# Editing a minibinder against a TerD domain-containing protein

A loop tyrosine, between a phenylalanine and an asparagine in the sequence, marked the site studied on this TerD domain-containing protein from the Bacteroidota/Chlorobiota group. The site also held a hydrophobic patch and several acidic side chains. All structures and binding effects described here came from a predictive model, with nothing measured at the bench.

Target sequence: MAISLKKGNSFNLTKKEPSLKKIMIGLGWEVKAGNALDLDASVFMINEKGKLPADEYFVFYNNLQSPDGAIKHTGDNRTGLGDEDDEMILANLESVNPAVSEILVIVSIHDAESRKHNFGMLSDAYIRIYDVETKREILRYDLDADYPTSTDVEFGRLKRENGEWIFTATGIGGNKGLQGYVDMYA

Starting binder, 66 residues: QLYDLTPLQPTSPQVIVGRIRARAILEELAADGEPPPDDVFEKAIRVRDKKLGVVTEYRFNARRLR

A model of the two together, with the target as the first chain:
């Protein structure tokens, strides 16, 4: 049975799952009737100074794998087997470049401002983490309907502290678009 | 990395893709024994936006490192 996290809660993956090596980050949502939102998951792998070590550590639909091979965006695989998740991101925690201290998972709505789309048009949004080898769900964070005007949300982040990976259910809404995250972290 | 690429437009997700691809192309050419003849030059790259279905050209000032 997976641990259900609330916004702001953290879970030490390394301590609680000492044999864990590869995780799958599953993201899901439901678009309310009558809407056609185009959502994308993006990953920012940042160093202790809060910056990408290089451009390639920005993983998204046009750059599907990080240079260290640790992060792989599986693409838009919604019609695959076991496809509860809308987006899936593979993370090999052992392979993450030592320069990377945090891994941010962001979901943004493409062309949200011009199309007047926001997270208020979604329901049942979540992030979950499961062990790739055992297929066991470890944790889940269900986002509440607290984003009536947000065009982007950081669903969660992994932070490396003393060699241990800690997931935090951040749930931070924004109106900056993918560009705003690039401005902040690139 | 063999090249420093300075974009000729403001940074954006698509400019980042262009820089990644331009760098890879230049490094592949150098590995194949066909590096550009100058240490400083302009490199243009076409990026297809998968979501919009358009191809946009991005330009960089390229400088060979060492």
């Amino acid at each position: 049975m997976a641990i259900s996290l609330k916004k702001g809660n953290s879970f030490n993956l390394t301590k609680k799952e000492p044999s864990l090596k590869k995780i799958m980050i599953g993201l899901g949502w439901e678009v309310k009737a009558g809407n056609a939102l185009d959502l994308d998951a993006s990953v920012f792998m940042i160093n202790e100074k809060g910056k990408l070590p290089a451009d390639e550590y920005f993983v998204f639909y046009n750059n599907l794998q990080s240079p260290d091979g640790a992060i792989k965006h599986t693409g838009d695989n919604r019609t695959g087997l076991g496809d509860e998740d809308d987006e899936m991101i593979l993370a090999n925690l052992e392979s993450v470049n030592p320069a990377v201290s945090e891994i941010l998972v962001i979901v943004s709505i493409h062309d949200a401002e011009s199309r007047k789309h926001n997270f208020g048009m979604l329901s049942d949004a979540y992030i979950r983490i499961y062990d790739v080898e055992t297929k066991r769900e470890i944790l889940r964070y269900d986002l509440d309907a607290d984003y009536p005007t947000s065009t982007d949300v950081e669903f969660g982040r992994l932070k490396r502290e003393n060699g241990e990976w800690i997931f935090t259910a951040t749930g931070i809404g924004g109106n900056k678009g993918l560009q705003g995250y690039v401005d902040m972290y690139a | 990395q063999l090249y420093d690429l300075t974009p000729l437009q403001p940074t954006s997700p698509q400019v980042i893709v262009g820089r990644i691809r331009a760098r890879a192309i230049l490094e592949e050419l150098a590995a194949d024994g066909e590096p550009p003849p100058d240490d400083v030059f302009e490199k243009a790259i076409r990026v297809r936006d998968k979501k919009l279905g358009v191809v946009t050209e991005y330009r960089f000032n390229a400088r060979r490192l060492r």

In the starting model, helix 1 of the binder laid P13, I16 and V17 across the patch formed by target F58, F60, L178 and V182. Binder Q14 hydrogen-bonded to the tyrosine, Y61, and its neighbor N62, while binder R19, R23 and K51 paired with target acids. Each design was made from the best sequence so far, called the parent sequence, and compared with it. All edits were in the binder.

## I16A

Applied to this binder, I16A was predicted to be detrimental to binding. In helix 1, I16 had rested against target D55, F58 and V182, and with alanine the model found no reliable placement for the binder. A methyl group was probably too small to cover that surface. The edit was dropped.

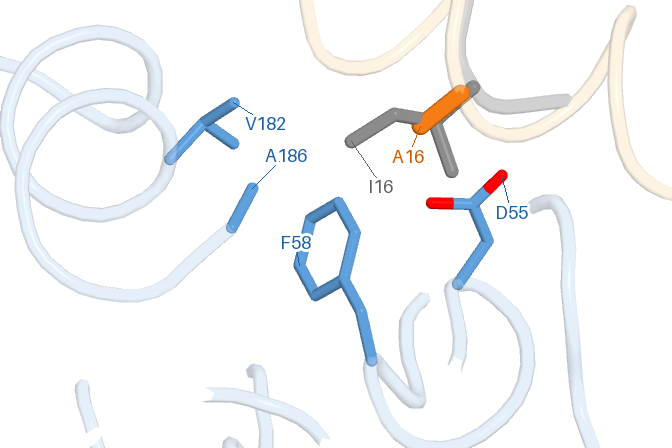
I16A laid onto the parent's pose, with the old side chain in gray, the new one in orange, and target D55, F58, V182 and A186 in blue. The close-ups each come from a single predicted structure, whose polar contacts are dashed; the description keeps to bonds found in a majority of the models.

## D49N

In simulations of the complex, the D49N variant was predicted to bind less favorably than the parent sequence. D49, in strand 2, had only grazed target Y61 and N62, yet the amide left the binding mode uncertain. Asparagine is nearly the same size, so the lost charge may have mattered, though these light contacts did not show why. D49 stayed.

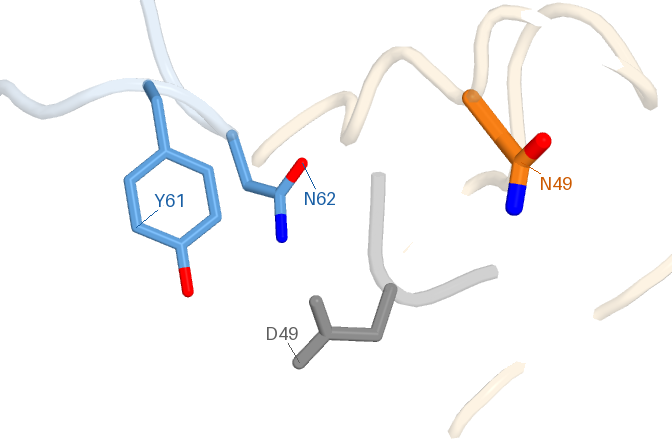
D49N superimposed on the parent's pose, beside target Y61 and N62.

## R23W

The prediction suggested that R23W might render the binder less potent than the parent sequence. R23 had reached from helix 1 to form salt bridges with target D55 and E56, and the variant could not be positioned with confidence. A bulky, neutral indole was presumably a poor partner for these carboxylates. Arginine was retained.

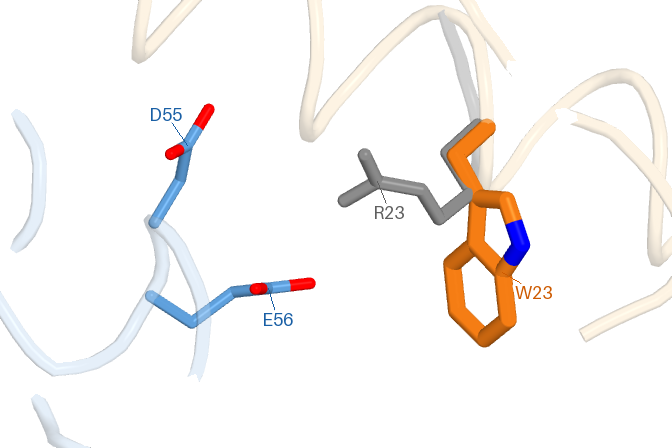
R23W with target D55 and E56.

## S12P

From what the model said, S12P likely diminished binding. S12 had sat in the loop just before helix 1, brushing target Q179 and V182, and the proline design gave no dependable complex. Serine can cap the start of a helix with its hydroxyl, whereas proline cannot and may also have strained the turn. The edit was set aside.

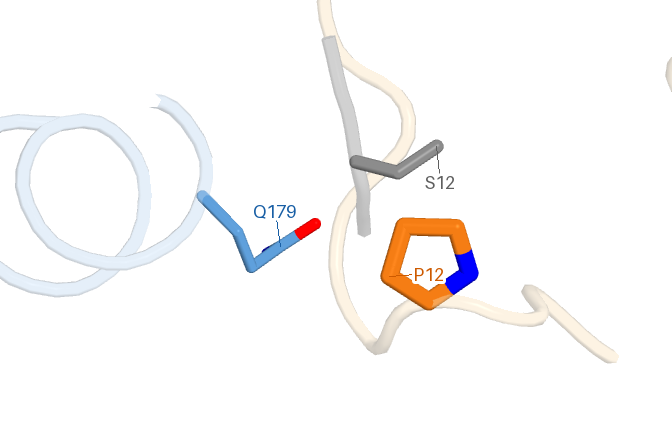
S12P placed on the parent's pose, near target Q179.

## Q14L and R21L

Together, Q14L and R21L were expected to weaken binding. Both lay in helix 1, where Q14 had hydrogen-bonded to target Y61 and N62 and R21 had no consistent partner on the target. The variant's placement was unresolved. Losing the glutamine amide was a plausible cause, but this design could not separate the edits. Neither was kept.

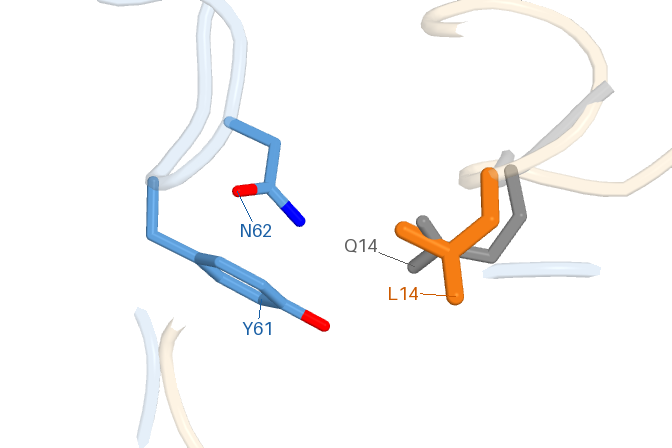
Q14L with target Y61 and N62.

## P13Y

Predicted binding by the P13Y variant resembled that of the parent sequence. At the start of helix 1, tyrosine preserved proline's contacts with target F58, F60, L178 and V182. It added a hydrogen bond to Y61, along with packing and a backbone hydrogen bond to Q179. Elsewhere, binder R19 settled against target D55, while binder T11 lost its backbone bond to Q179. The patch seemed to accept either ring, with no net gain from the added contacts, so P13 remained.

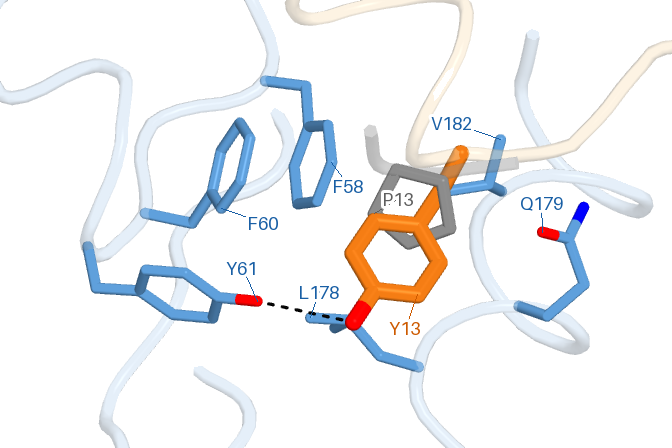
P13Y among target F58, F60, Y61, L178, Q179 and V182.

## D49Q

D49Q was predicted to harm binding to the target. The light contact of this strand 2 aspartate with target Y61 and N62 gave way to an uncertain complex. Both a short and a longer neutral amide had now fared worse, which hinted at a role for the carboxylate itself. The parent sequence was unchanged.

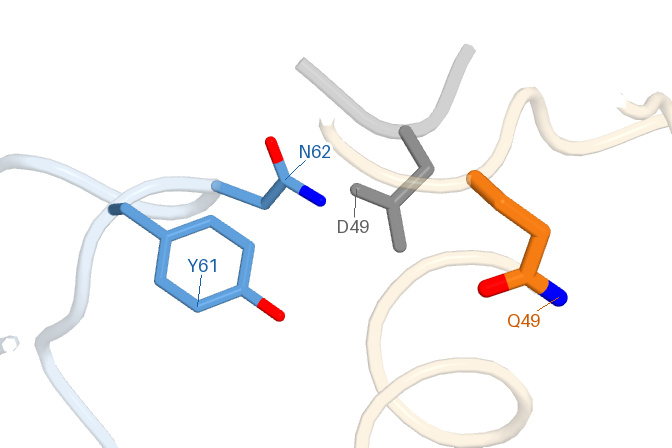
D49Q beside target Y61 and N62.

## K50E

In the simulated complex, the K50E variant was predicted to bind far more favorably than the parent sequence. The loop lysine had hardly reached target N62, whereas glutamate lay against it and made a backbone hydrogen bond to it. Binder Q14 also gained packing against target F60 and N62, as did binder D49 against Y61. Removing the lysine may have let the loop seat more closely and drawn neighboring residues in. This design became the parent sequence.

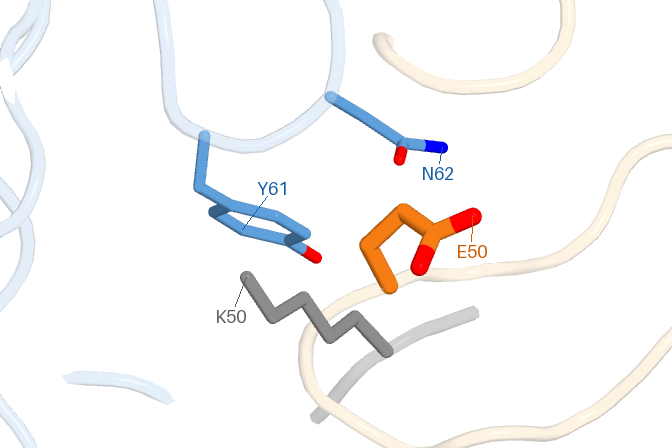
K50E with target Y61 and N62.

## S12T

By the model's estimate, S12T might make the binder more potent than the parent sequence. Serine had skimmed target Q179 and V182, and threonine skimmed only Q179, so the contacts did not explain the gain. Unlike proline, threonine keeps a hydroxyl able to cap helix 1, and its branching may have steadied the loop. S12T was carried forward with K50E.

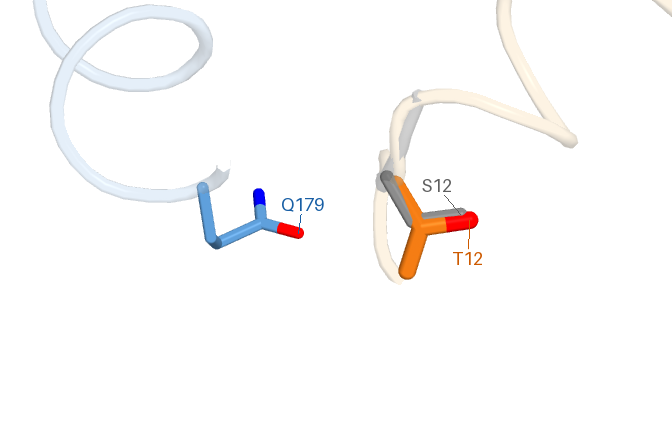
S12T near target Q179.

## V47Q

According to the model, V47Q likely diminished binding sharply. V47, in strand 2, had made only glancing contact with target N62, and glutamine made no lasting contact. Binder R48 lost its backbone hydrogen bond to N62, and binder Q14 its packing against F60 and N62. Valine favors strands, so it may have supported the interface by holding this segment in shape. V47 was kept.

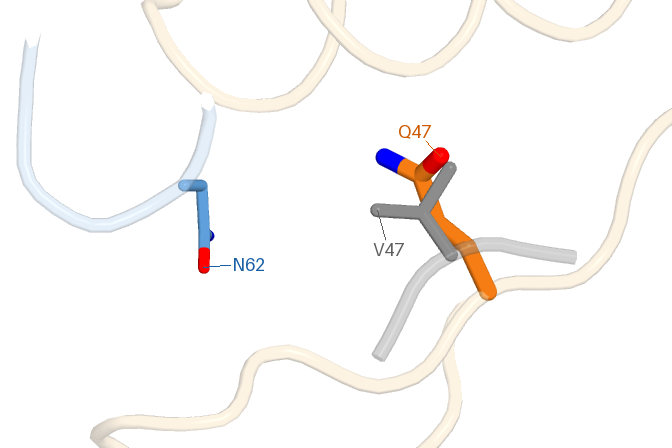
V47Q near target N62.

## Q14L

On its own, Q14L was expected to weaken binding greatly. Glutamine had lain against target F60 and N62 and hydrogen-bonded to Y61 and N62. Leucine instead met L178 and Q179, with a backbone hydrogen bond to Q179. Binder T11 lost its own bond to Q179, and binder P13 left target F58 and F60. The amide apparently fixed the position of helix 1, which a nonpolar side chain could not do. The edit was discarded.

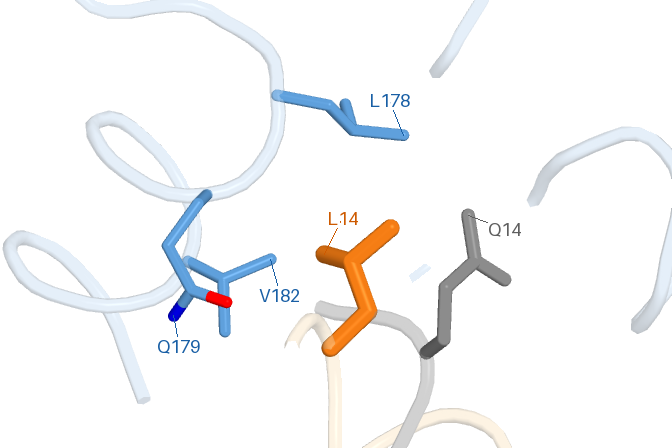
Q14L with the old binder laid onto the new pose, beside target L178, Q179 and V182.

## R19N

Computed binding by the R19N variant trailed that of the parent sequence by a wide margin. The salt bridge from this helix 1 position to target D55 became a hydrogen bond. Binder R23 also lost its bridge to D55, and Q14 its packing against target F60 and N62, although binder T12 gained contact with Q179. A short, neutral amide probably could not replace arginine's reach and charge. R19 stayed.

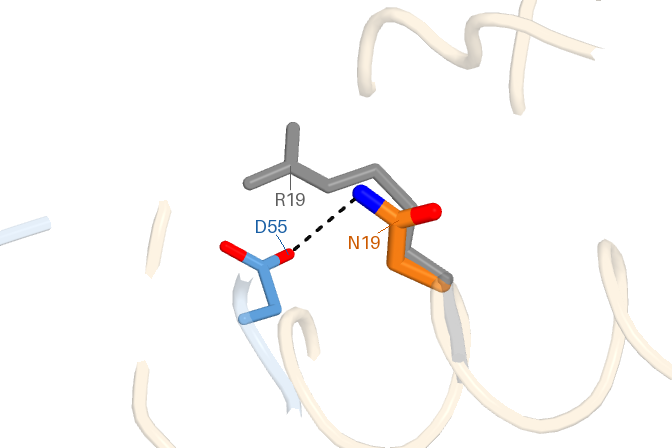
R19N with target D55.

## I16R

In this binder, I16R was predicted to be highly detrimental to binding. Isoleucine's fit against target D55, F58 and V182 was replaced by a complex the model could not settle on. Despite the nearby aspartate, a long, charged side chain probably suited F58 and V182 poorly. Taken with I16A, this suggested a need for both bulk and hydrophobicity. The edit was dropped.

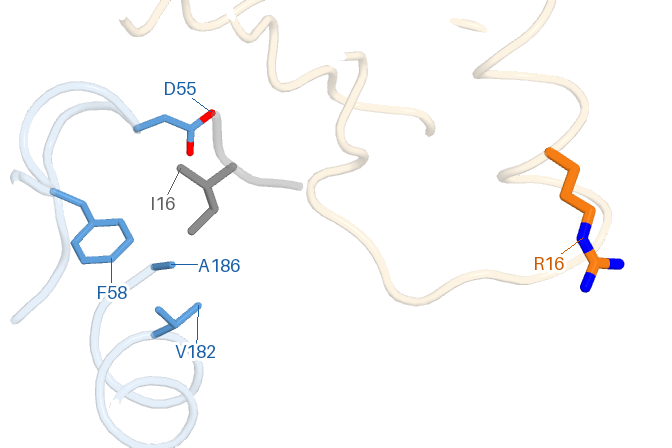
I16R overlaid on the parent's pose, with target D55, F58, V182 and A186.

## K51E

In simulations, the K51E variant was predicted to bind much less favorably than the parent sequence. This loop lysine had formed salt bridges with target D38 and D40 and leaned on Y61 and H110. Glutamate kept the Y61 contact but put a negative charge beside both aspartates, and binder Q14 lost its packing against F60. Repulsion was the likely reason that the same substitution fared so differently at positions 50 and 51. K51 was retained.

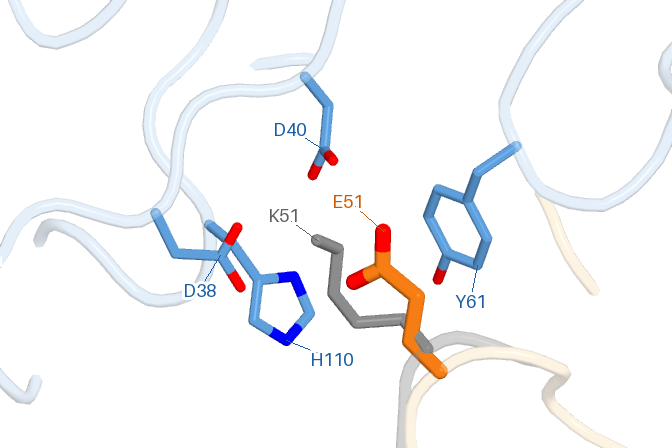
K51E among target D38, D40, Y61 and H110.

## R46E

The model suggested that R46E might leave the binder about as potent as the parent sequence. Neither side chain at this strand 2 position held a contact with the target, which probably explained why reversing the charge mattered so little. The edit was not carried forward.

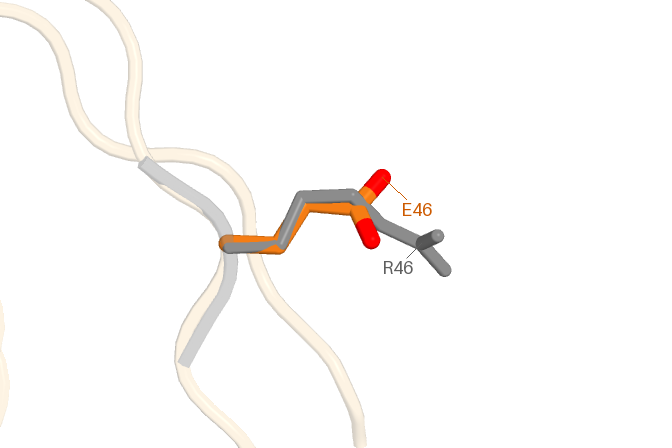
R46E, with no target residue close enough to be drawn.

## T11L and L52T

Going by the model, T11L and L52T together likely enhanced binding. Both lay in loops. L11 kept the backbone hydrogen bond to target Q179 and added contact with V182, while T52 only brushed target H110, against which leucine had rested. Extra cover for the hydrophobic patch may have outweighed that loss, but neither edit was tried alone. Both entered the parent sequence.

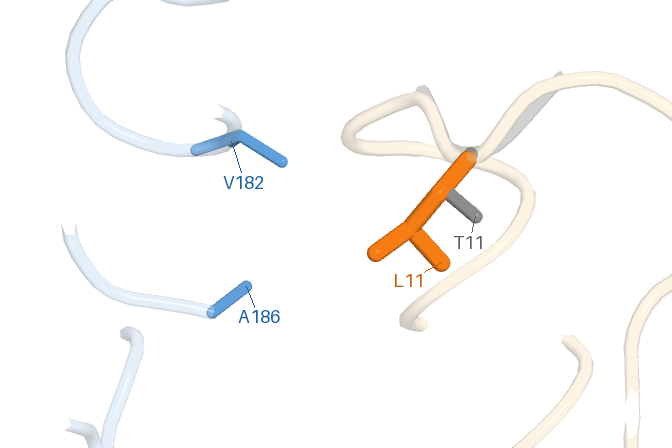
T11L with target V182 and A186.

## K43P

K43P was expected to leave binding about as it was. Neither lysine nor proline engaged the target from this strand 2 position. Proline often disturbs strands, but any such cost was not apparent in the predicted binding. K43 remained.

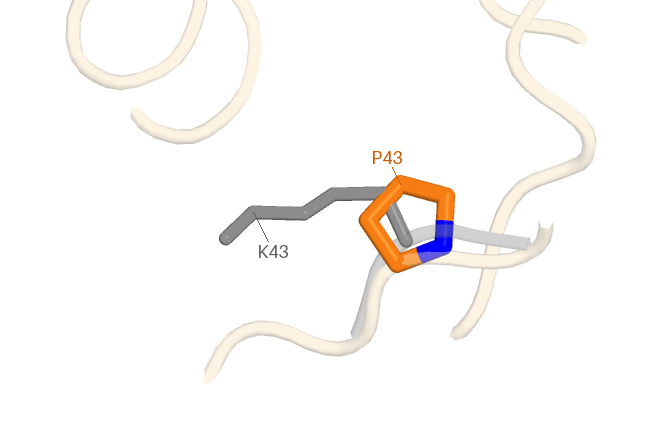
K43P, with no target residue near enough to show.

## E50P

Modelled binding by the E50P variant was similar to that of the parent sequence. Proline gave up the loop's backbone hydrogen bond from position 50 to target N62 but lay against both Y61 and N62, while binder Q14 lost its packing against N62. Because a neutral residue did about as well, the gain from K50E probably owed more to removing lysine than to adding an acid. E50 was kept.

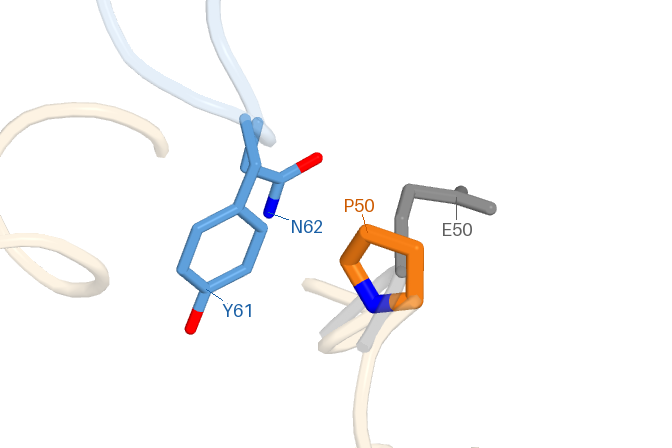
E50P beside target Y61 and N62.

## The final design

The best design overall carried T11L, S12T, K50E and L52T. It was predicted to bind far better than the start, and its interface was modelled with confidence.

Final sequence: QLYDLTPLQPLTPQVIVGRIRARAILEELAADGEPPPDDVFEKAIRVRDEKTGVVTEYRFNARRLR

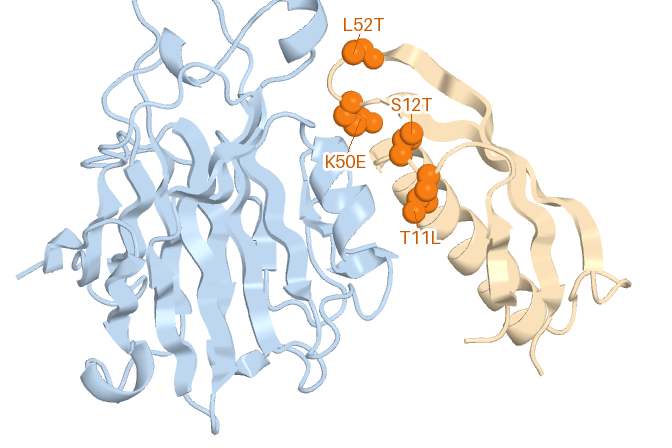
The whole final complex, with the target in pale blue, the binder in pale orange and the side chains that differ from the start as orange spheres.

## What this target wants from a binder

The predictions favored nonpolar cover for target F58, F60, L178 and V182, supplied by binder L11, P13, I16 and V17. Position 13 accepted proline or tyrosine, whereas position 16 preferred isoleucine to a small or charged side chain. Just before the helix, threonine did best at position 12.

At target Y61 and N62, the predictions favored polar partners and a close fit. These came from glutamine at binder position 14, aspartate at 49 and backbone hydrogen bonding by R48, apparently supported by V47. Glutamate or proline suited position 50. The target's acids called for long, positive side chains, with binder R19 and R23 facing D55, near the packing of I20, and K51 facing D38 and D40.

The changes to avoid, on these predictions, were removing those positive charges, shrinking or charging position 16, and placing proline at 12, leucine at 14, glutamine at 47, an amide at 49 or lysine at 50. The edits at positions 43 and 46, which lacked steady target contacts, made little predicted difference.